Interviewer: A phenylalanine stands out on a strand of our target, excinuclease ABC subunit C from Bacteroidota, possibly just one domain of it. A helical minibinder is modelled against that ring.

The target sequence: MNYFYILFSENLNQYYVGHTSESLEERLRKHLSNHSGFTGKTKDWIVVYFEEFETKSLAYKRELEVKKWKSKVRIIKLIKSSAG

The starting binder: EEERKKARKKHPKAYKFIGDLVDIFRSAYPGFNPRNALFILEVNVDLDASEEELKKQAKRTLYILFKIPEQVQ

The predicted pose of the binder on its target:
């Protein structure tokens, strides 16, 4: 199964948007263990939203779509919505 | 899905607690309605941790989810 997902860090008050073909548990663990890149800035990342996709390409397309928003408000509305 | 079914069988007390906690938050906070809250909790908590640590992790996760709508305001 492929996922589009959003992480949130309370320490940074910031969101991270990504996609994966791994389980979300495994992907989150890798973010928390990674000492480089954006998510390596802190260890308090949690998954706050996800959507499932049949292919990695579809999950990646969704990631790019959400990244184009460049809007924290729209990301928060997405998380708050009941869309899966 | 099969992995989550197996995890549910391994951790019956943890899953009962997580489910009860989601119900409490939905009842207490009418504006709080996250889909797949159980999946989000399963991903964010360590099911093999002590009961005390698991409860702390689960409560923190749901508190952050509830707080997100307020931070938009």
């Amino acid at each position: 199964m492929n996922y589009f997902y959003i992480l949130f860090s309370e320490n940074l008050n910031q969101y991270y948007v990504g996609h994966t073909s791994e389980s979300l548990e495994e992907r989150l663990r890798k973010h928390l263990s990674n000492h480089s890149g954006f998510t390596g800035k802190t260890k308090d990342w949690i998954v706050v939203y996800f959507e499932e996709f049949e292919t990695k390409s579809l999950a990646y397309k969704r990631e790019l779509e959400v990244k184009k928003w460049k809007s924290k408000v729209r990301i928060i509305k997405l998380i708050k919505s009941s869309a899966g | 899905e099969e992995e989550r079914k197996k995890a549910r069988k391994k951790h019956p007390k943890a899953y009962k607690f997580i489910g009860d906690l989601v119900d409490i938050f939905r009842s207490a906070y009418p504006g709080f309605n996250p889909r797949n809250a159980l999946f989000i909790l399963e991903v964010n908590v360590d099911l093999d941790a002590s009961e005390e640590e698991l409860k702390k992790q689960a409560k923190r996760t749901l508190y952050i989810l509830f707080k997100i709508p307020e931070q938009v305001q």

Designer: Every structure and effect here is a computed prediction, unconfirmed by experiment. Replacements are always in the binder, and the partners they touch belong to the target.

Interviewer: Binder Ile64, in helix 4, rests against target Phe8, Glu10 and Ile46. Does p.Ile64Met do anything to binding at all?

Designer: Yes, it weakens predicted binding. Methionine keeps those partners, but binder Ile68 loses target Val48. A flexible chain may support the neighbouring packing less well.

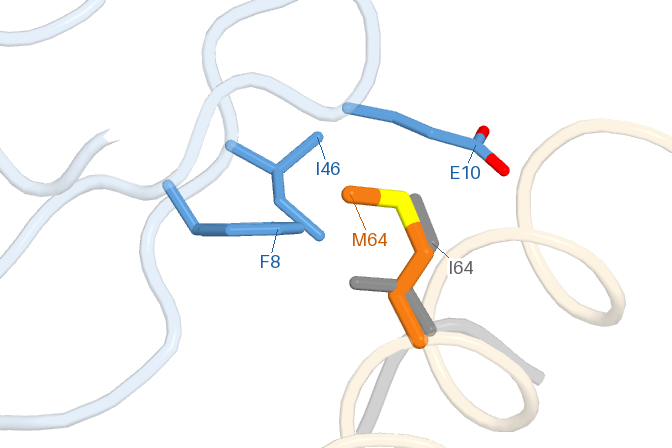
The p.Ile64Met site, with the old side chain gray, the new one orange, and target Phe8, Glu10 and Ile46 blue. Each close-up shows one of several predicted models, with close polar atoms joined by dashes; the text counts only contacts that most of the models share.

Interviewer: Binder Arg4 grazes Glu25 from helix 1, and Leu65 meets Val48 from helix 4. What does p.Arg4Lys/p.Leu65Tyr do to affinity?

Designer: It reduces modelled affinity. Lys4 has no steady partner, Tyr65 still meets Val48, and binder Arg60 loses its salt bridge to Asp44. Tyrosine may be too bulky, though neither replacement is isolated.

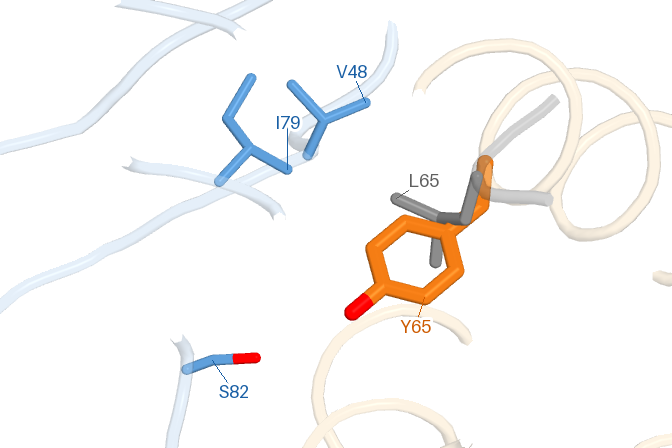
The p.Leu65Tyr site with target Val48, Ile79 and Ser82.

Interviewer: Binder Phe39, in helix 3, lies against that target ring, Phe50. Does p.Phe39Arg favour or disfavour binding?

Designer: It favours binding in the prediction and becomes the baseline, the design that later variants build on. Arg39 keeps Phe50 and adds a salt bridge to Glu25. Its long stem probably covers the ring while its charged tip reaches the acid.

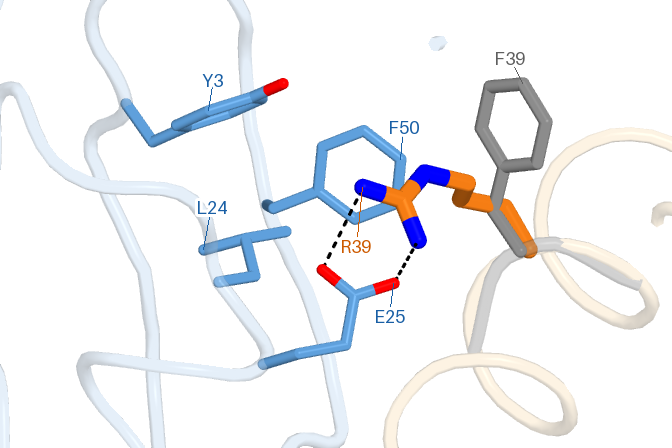
The p.Phe39Arg site with target Tyr3, Leu24, Glu25 and Phe50.

Interviewer: In a binder loop, Phe32 has no steady partner and Asn33 brushes Gly84; Tyr63 in helix 4 is unengaged. Would p.Phe32Tyr/p.Asn33Ser/p.Tyr63Arg impair recognition?

Designer: No, predicted recognition improves, and all three are carried forward. Tyr32 hydrogen-bonds to the Val48 backbone and touches Ser82, Ser33 still brushes Gly84, and Arg63 takes over the Glu10 salt bridge from binder Arg60. Binder Tyr29 also gains Lys80, and Gln71 bonds to Asn13. The added polar pairings plausibly help, but the credit cannot be divided.

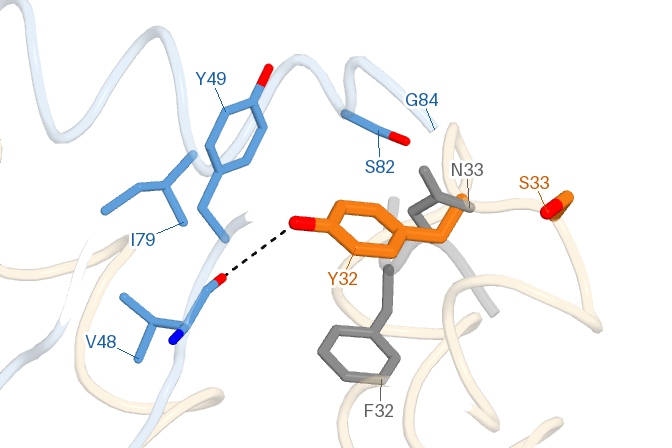
The p.Phe32Tyr/p.Asn33Ser sites, old binder overlaid on the new pose, with target Val48, Ser82 and Gly84.

Interviewer: Binder Ile64 meets Phe8, Glu10 and Ile46, while Gln71, further along helix 4, hydrogen-bonds to Asn13 and Tyr15. Does p.Ile64His/p.Gln71Arg gain or lose affinity?

Designer: It loses a great deal of predicted affinity. His64 retains only Phe8, and Arg71 has no steady partner. A polar ring probably suits this largely greasy patch poorly, and the missing hydrogen bonds may compound that.

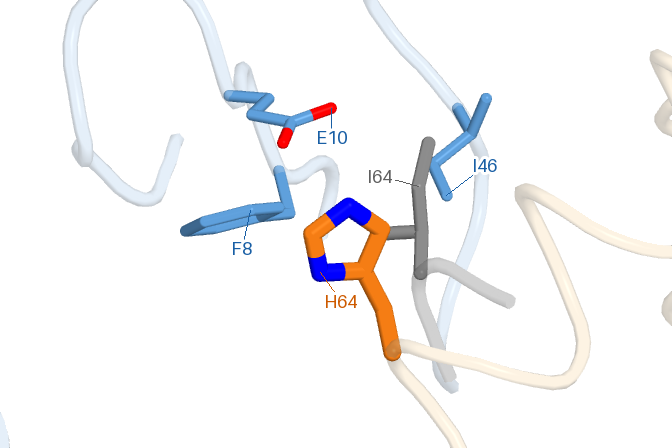
The p.Ile64His site with target Phe8, Glu10 and Ile46.

Interviewer: Binder Tyr32 bonds to the Val48 backbone and leans on Ser82. Does p.Tyr32Leu affect binding?

Designer: Yes, computed binding weakens. Leu32 only skims Ser82, and binder Gln71 loses its bond to Asn13. Leucine lacks both the ring's reach and its hydroxyl, and either could matter.

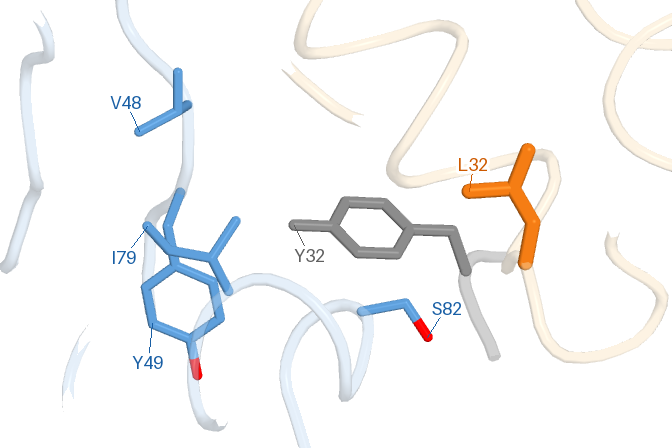
The p.Tyr32Leu site with target Val48, Tyr49, Ile79 and Ser82.

Interviewer: What does p.Gln71Met do to affinity, given the glutamine's bonds to Asn13 and Tyr15?

Designer: It lowers expected affinity. Met71 makes only glancing contact with Asn13, Tyr15, Lys72 and Ile76. It is similar in size but lacks the amide, which suggests that polar bonding is useful here.

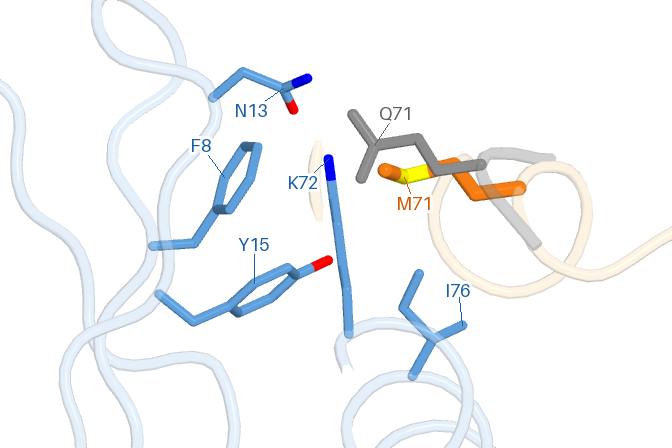
The p.Gln71Met site with target Asn13, Tyr15, Lys72 and Ile76.

Interviewer: Binder Asn44, in helix 3, touches Ile46 and Val47 and hydrogen-bonds to the Val47 backbone. Is p.Asn44Thr favourable or unfavourable?

Designer: Strongly unfavourable for predicted binding. Thr44 keeps only Ile46. Asparagine's amide can pair with the exposed backbone of a strand, and the shorter, branched threonine probably cannot reach it.

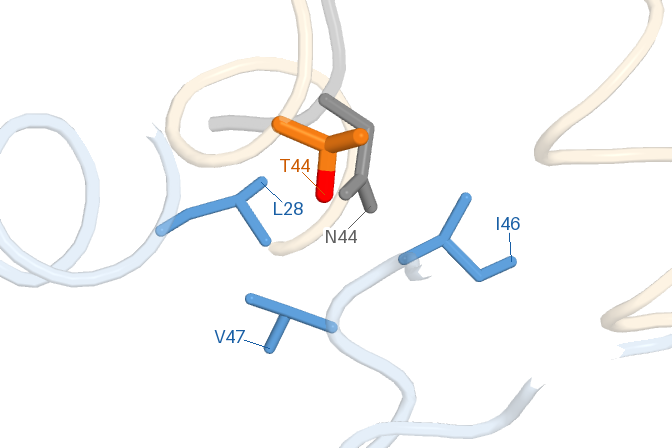
The p.Asn44Thr site with target Leu28, Ile46 and Val47.

Interviewer: Binder Ile40, in helix 3, covers Val47, Val48 and Phe50; Ile64 covers Phe8, Glu10 and Ile46. Suppose I say p.Ile40Leu/p.Ile64Leu impairs recognition. True?

Designer: True, as modelled. Leu40 keeps its partners, Leu64 loses Phe8, and binder Asn36 leaves Phe50. Moving a side chain's branch point may disturb the fit, but I cannot say which replacement is responsible.

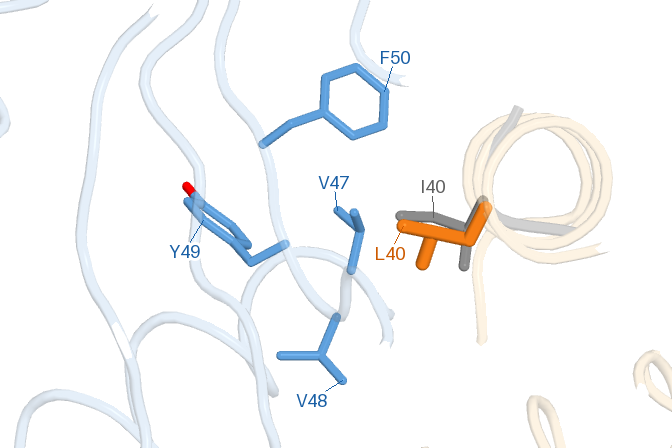
The p.Ile40Leu site with target Val47, Val48, Tyr49 and Phe50.

Interviewer: Binder Ser33 brushes Gly84, Val43 in helix 3 sits against Leu24, Glu25 and Val47, and Val72 in the tail meets Ile76. Does p.Ser33Gly/p.Val43Asn/p.Val72Arg gain or lose affinity?

Designer: It loses heavily in the prediction, and the pose shifts. Gly33 and Arg72 have no steady partners, while Asn43 keeps Leu24 and Val47. Making both valines polar probably costs hydrophobic packing, and glycine may loosen the loop.

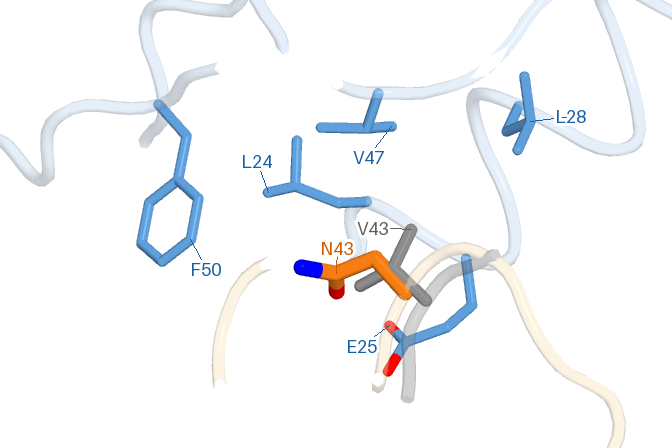
The p.Val43Asn site with target Leu24, Glu25 and Val47.

Interviewer: Binder loop residue Tyr29 lies against Ile79 and Lys80, Ile40 against Val47, Val48 and Phe50, and Val72 against Ile76. Does p.Tyr29Thr/p.Ile40Met/p.Val72Lys change binding?

Designer: Yes, modelled binding is weaker. Met40 adds Tyr49, but Thr29 and Lys72 disengage. Their lost hold on the target's last helix may outweigh anything methionine adds.

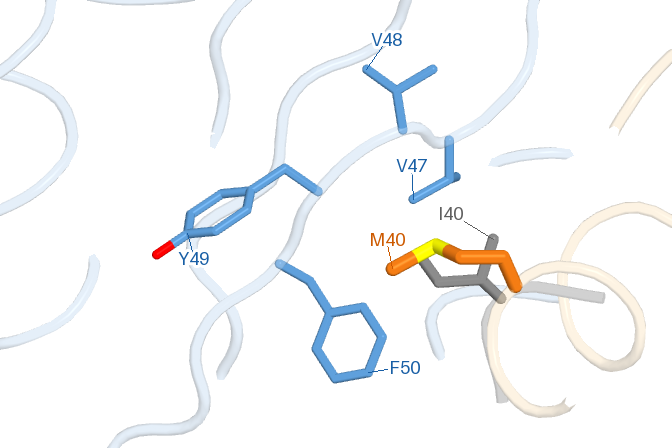
The p.Ile40Met site with target Val47, Val48, Tyr49 and Phe50.

Interviewer: Binder Arg39 pairs with Glu25 and touches Phe50, and Arg63 pairs with Glu10. What does reverting them, p.Arg39Phe/p.Arg63Tyr, do to affinity?

Designer: It reduces predicted affinity. Phe39 contacts Tyr3, Leu24 and Phe50, and Tyr63 hardly reaches Glu10. The aromatic contacts apparently fail to make up for the salt bridges.

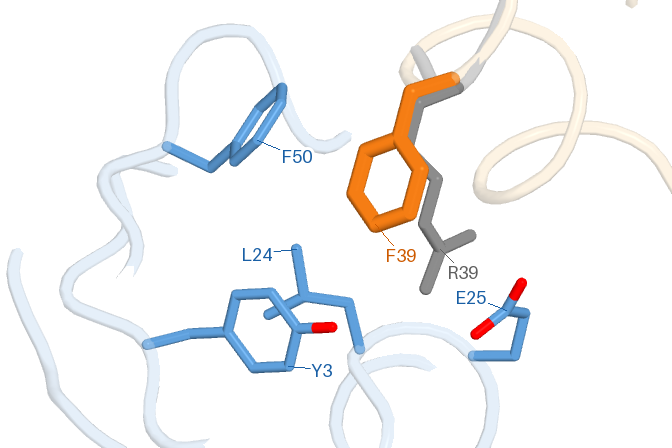
The p.Arg39Phe site with target Tyr3, Leu24, Glu25 and Phe50.

Interviewer: Binder Asp48 sits in a loop with no steady target contact. Does p.Asp48Asn favour or disfavour binding?

Designer: It disfavours computed binding. Asn48 has no steady partner either, so the contacts do not explain this result.

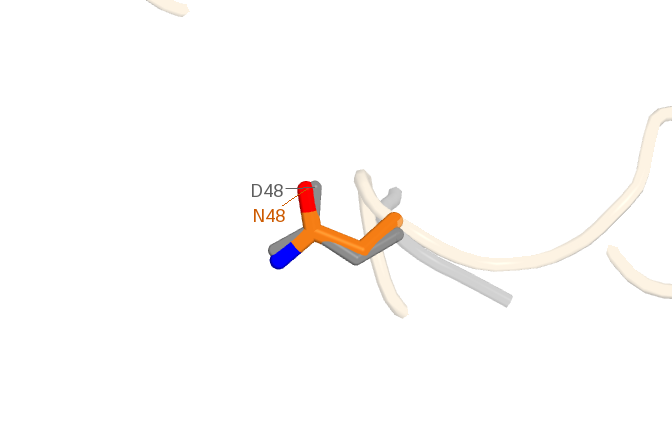
The p.Asp48Asn site, with no target residue near enough to draw.

Interviewer: Binder Gln71 bonds to Asn13 and Tyr15. Is it true that p.Gln71Trp would impair recognition?

Designer: True, recognition is predicted to suffer. Trp71 finds no lasting contact, and binder Ile68 trades Val48 for Ile79 and Lys80. As with methionine, losing the amide seems costly.

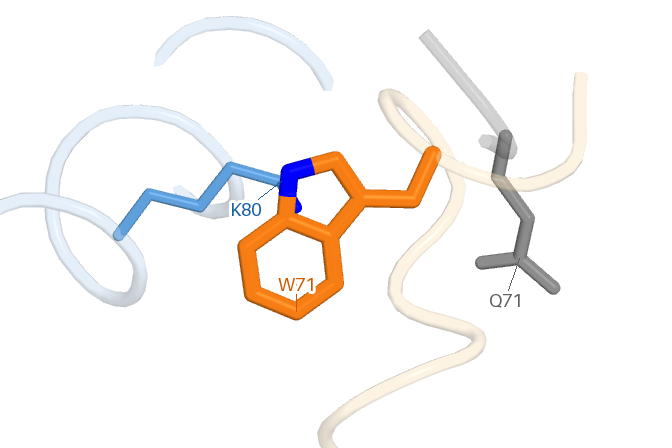
The p.Gln71Trp site, old binder overlaid on the new pose, with target Lys80.

Interviewer: Binder Arg39 engages Glu25 and Phe50, nearby Glu42 sits close to the like-charged Glu25, and Thr61 in helix 4 grazes Ile46. Does p.Arg39Asn/p.Glu42Tyr/p.Thr61Ile gain or lose affinity?

Designer: Predicted affinity falls sharply. Asn39 keeps Phe50 without the salt bridge, Tyr42 skims Glu25, and Ile61 settles against Ile46. The lost bridge may outweigh relief from repulsion, though either other replacement could also hurt.

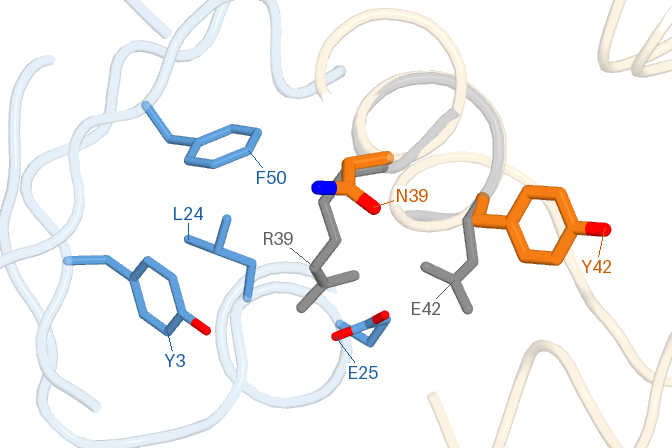
The p.Arg39Asn/p.Glu42Tyr sites with target Tyr3, Leu24, Glu25 and Phe50.

Interviewer: Binder loop residue Gly31 only just reaches Ser82. Does p.Gly31Asn do anything to binding?

Designer: Yes, it strengthens predicted binding and joins the baseline. Asn31 makes a backbone hydrogen bond with Ser82, and binder Tyr32 and Asn36 gain Ala83, so the loop may sit better against the target's tail. Asn36 leaves Phe50, and Tyr32 loses its bond to Val48, which therefore seems dispensable.

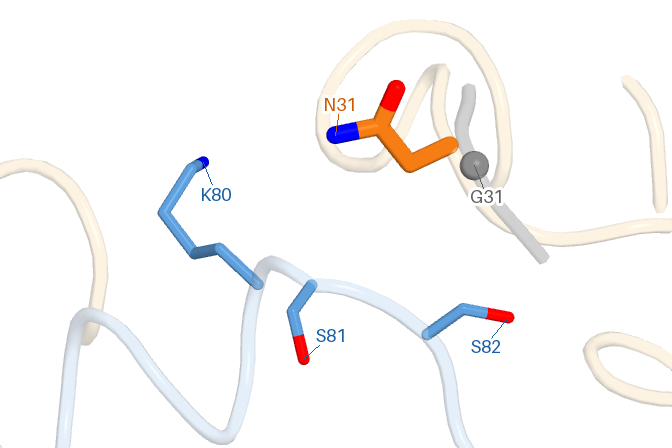
The p.Gly31Asn site with target Lys80, Ser81 and Ser82.

Interviewer: In binder helix 4, Ile64 touches Phe8, Glu10 and Ile46, and Pro69 touches Lys80. What does p.Ile64Leu/p.Pro69Leu do to affinity?

Designer: It raises modelled affinity, and both are kept. Leu64 gives up Phe8, while Leu69 reaches Ile79 as well as Lys80. Replacing proline may steady the helix and add hydrophobic contact. Still, Leu64 also appears in an unfavourable pair, and neither leucine is tested alone.

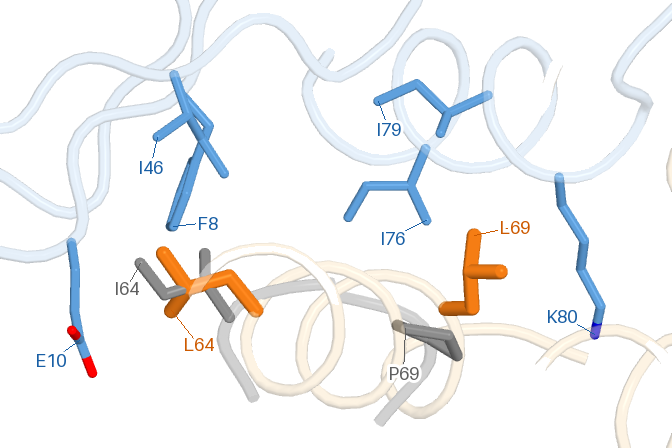
The p.Ile64Leu/p.Pro69Leu sites with target Phe8, Glu10, Ile46, Ile79 and Lys80.

Interviewer: Binder Thr61 grazes Ile46, and Leu64 meets Glu10 and Ile46. Does p.Thr61Ile/p.Leu64Ile favour or disfavour binding?

Designer: It strongly disfavours predicted binding. Ile61 presses on Ile46 and Ile64 regains Phe8, but binder Arg60 loses its salt bridge to Asp44. The isoleucines may crowd this patch, so extra contact need not mean better fit.

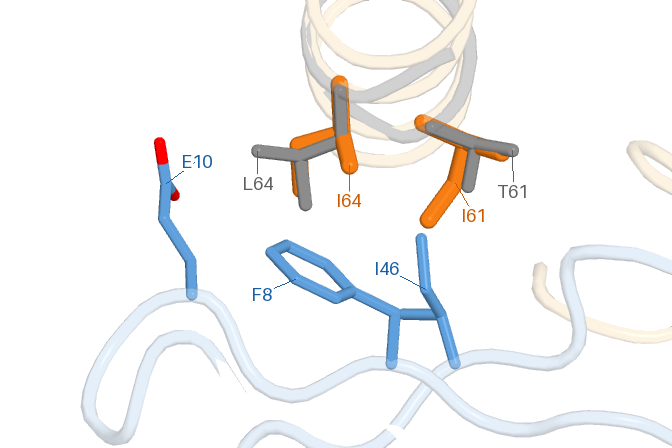
The p.Thr61Ile/p.Leu64Ile sites with target Phe8, Glu10 and Ile46.

Interviewer: Which design comes out best overall?

Designer: The one carrying p.Gly31Asn/p.Phe32Tyr/p.Asn33Ser/p.Phe39Arg/p.Tyr63Arg/p.Ile64Leu/p.Pro69Leu. It is predicted to bind far better than the start, with a confidently modelled interface.

Its sequence: EEERKKARKKHPKAYKFIGDLVDIFRSAYPNYSPRNALRILEVNVDLDASEEELKKQAKRTLRLLFKILEQVQ

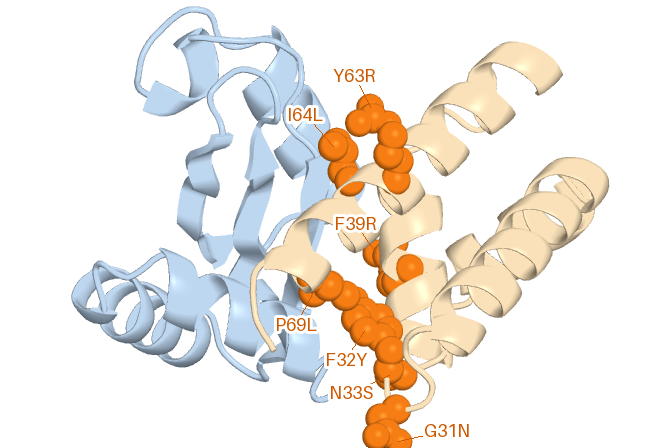
The final complex, target pale blue and binder pale orange, with side chains that differ from the start as orange spheres.

Interviewer: So what does this target want from a binder?

Designer: The predictions favour a hydrophobic centre: binder Ile40, Val43, Leu64, Leu65 and Ile68 over the target strand from Ile46 to Phe50, with Leu69 and Val72 against its last helix. Binder Asn44, whose amide meets the Val47 backbone, has the strongest support from a single replacement.

Around that centre they favour positive charges facing target acids, most clearly Arg39 with Glu25, alongside Arg63 and Lys67 with Glu10, Arg60 with Asp44, and Arg35 with Glu52. They also prefer binder Asn31 and Tyr32 near the target's tail, and glutamine at 71, although in the final model it rests on Ile76 without its earlier hydrogen bonds.

They argue against shortening binder Asn44, making Gln71 hydrophobic or neutralising Asp48. With less certainty, because these come in combined variants, they also disfavour polar residues at binder positions 43, 64 and 72, and isoleucine at 61.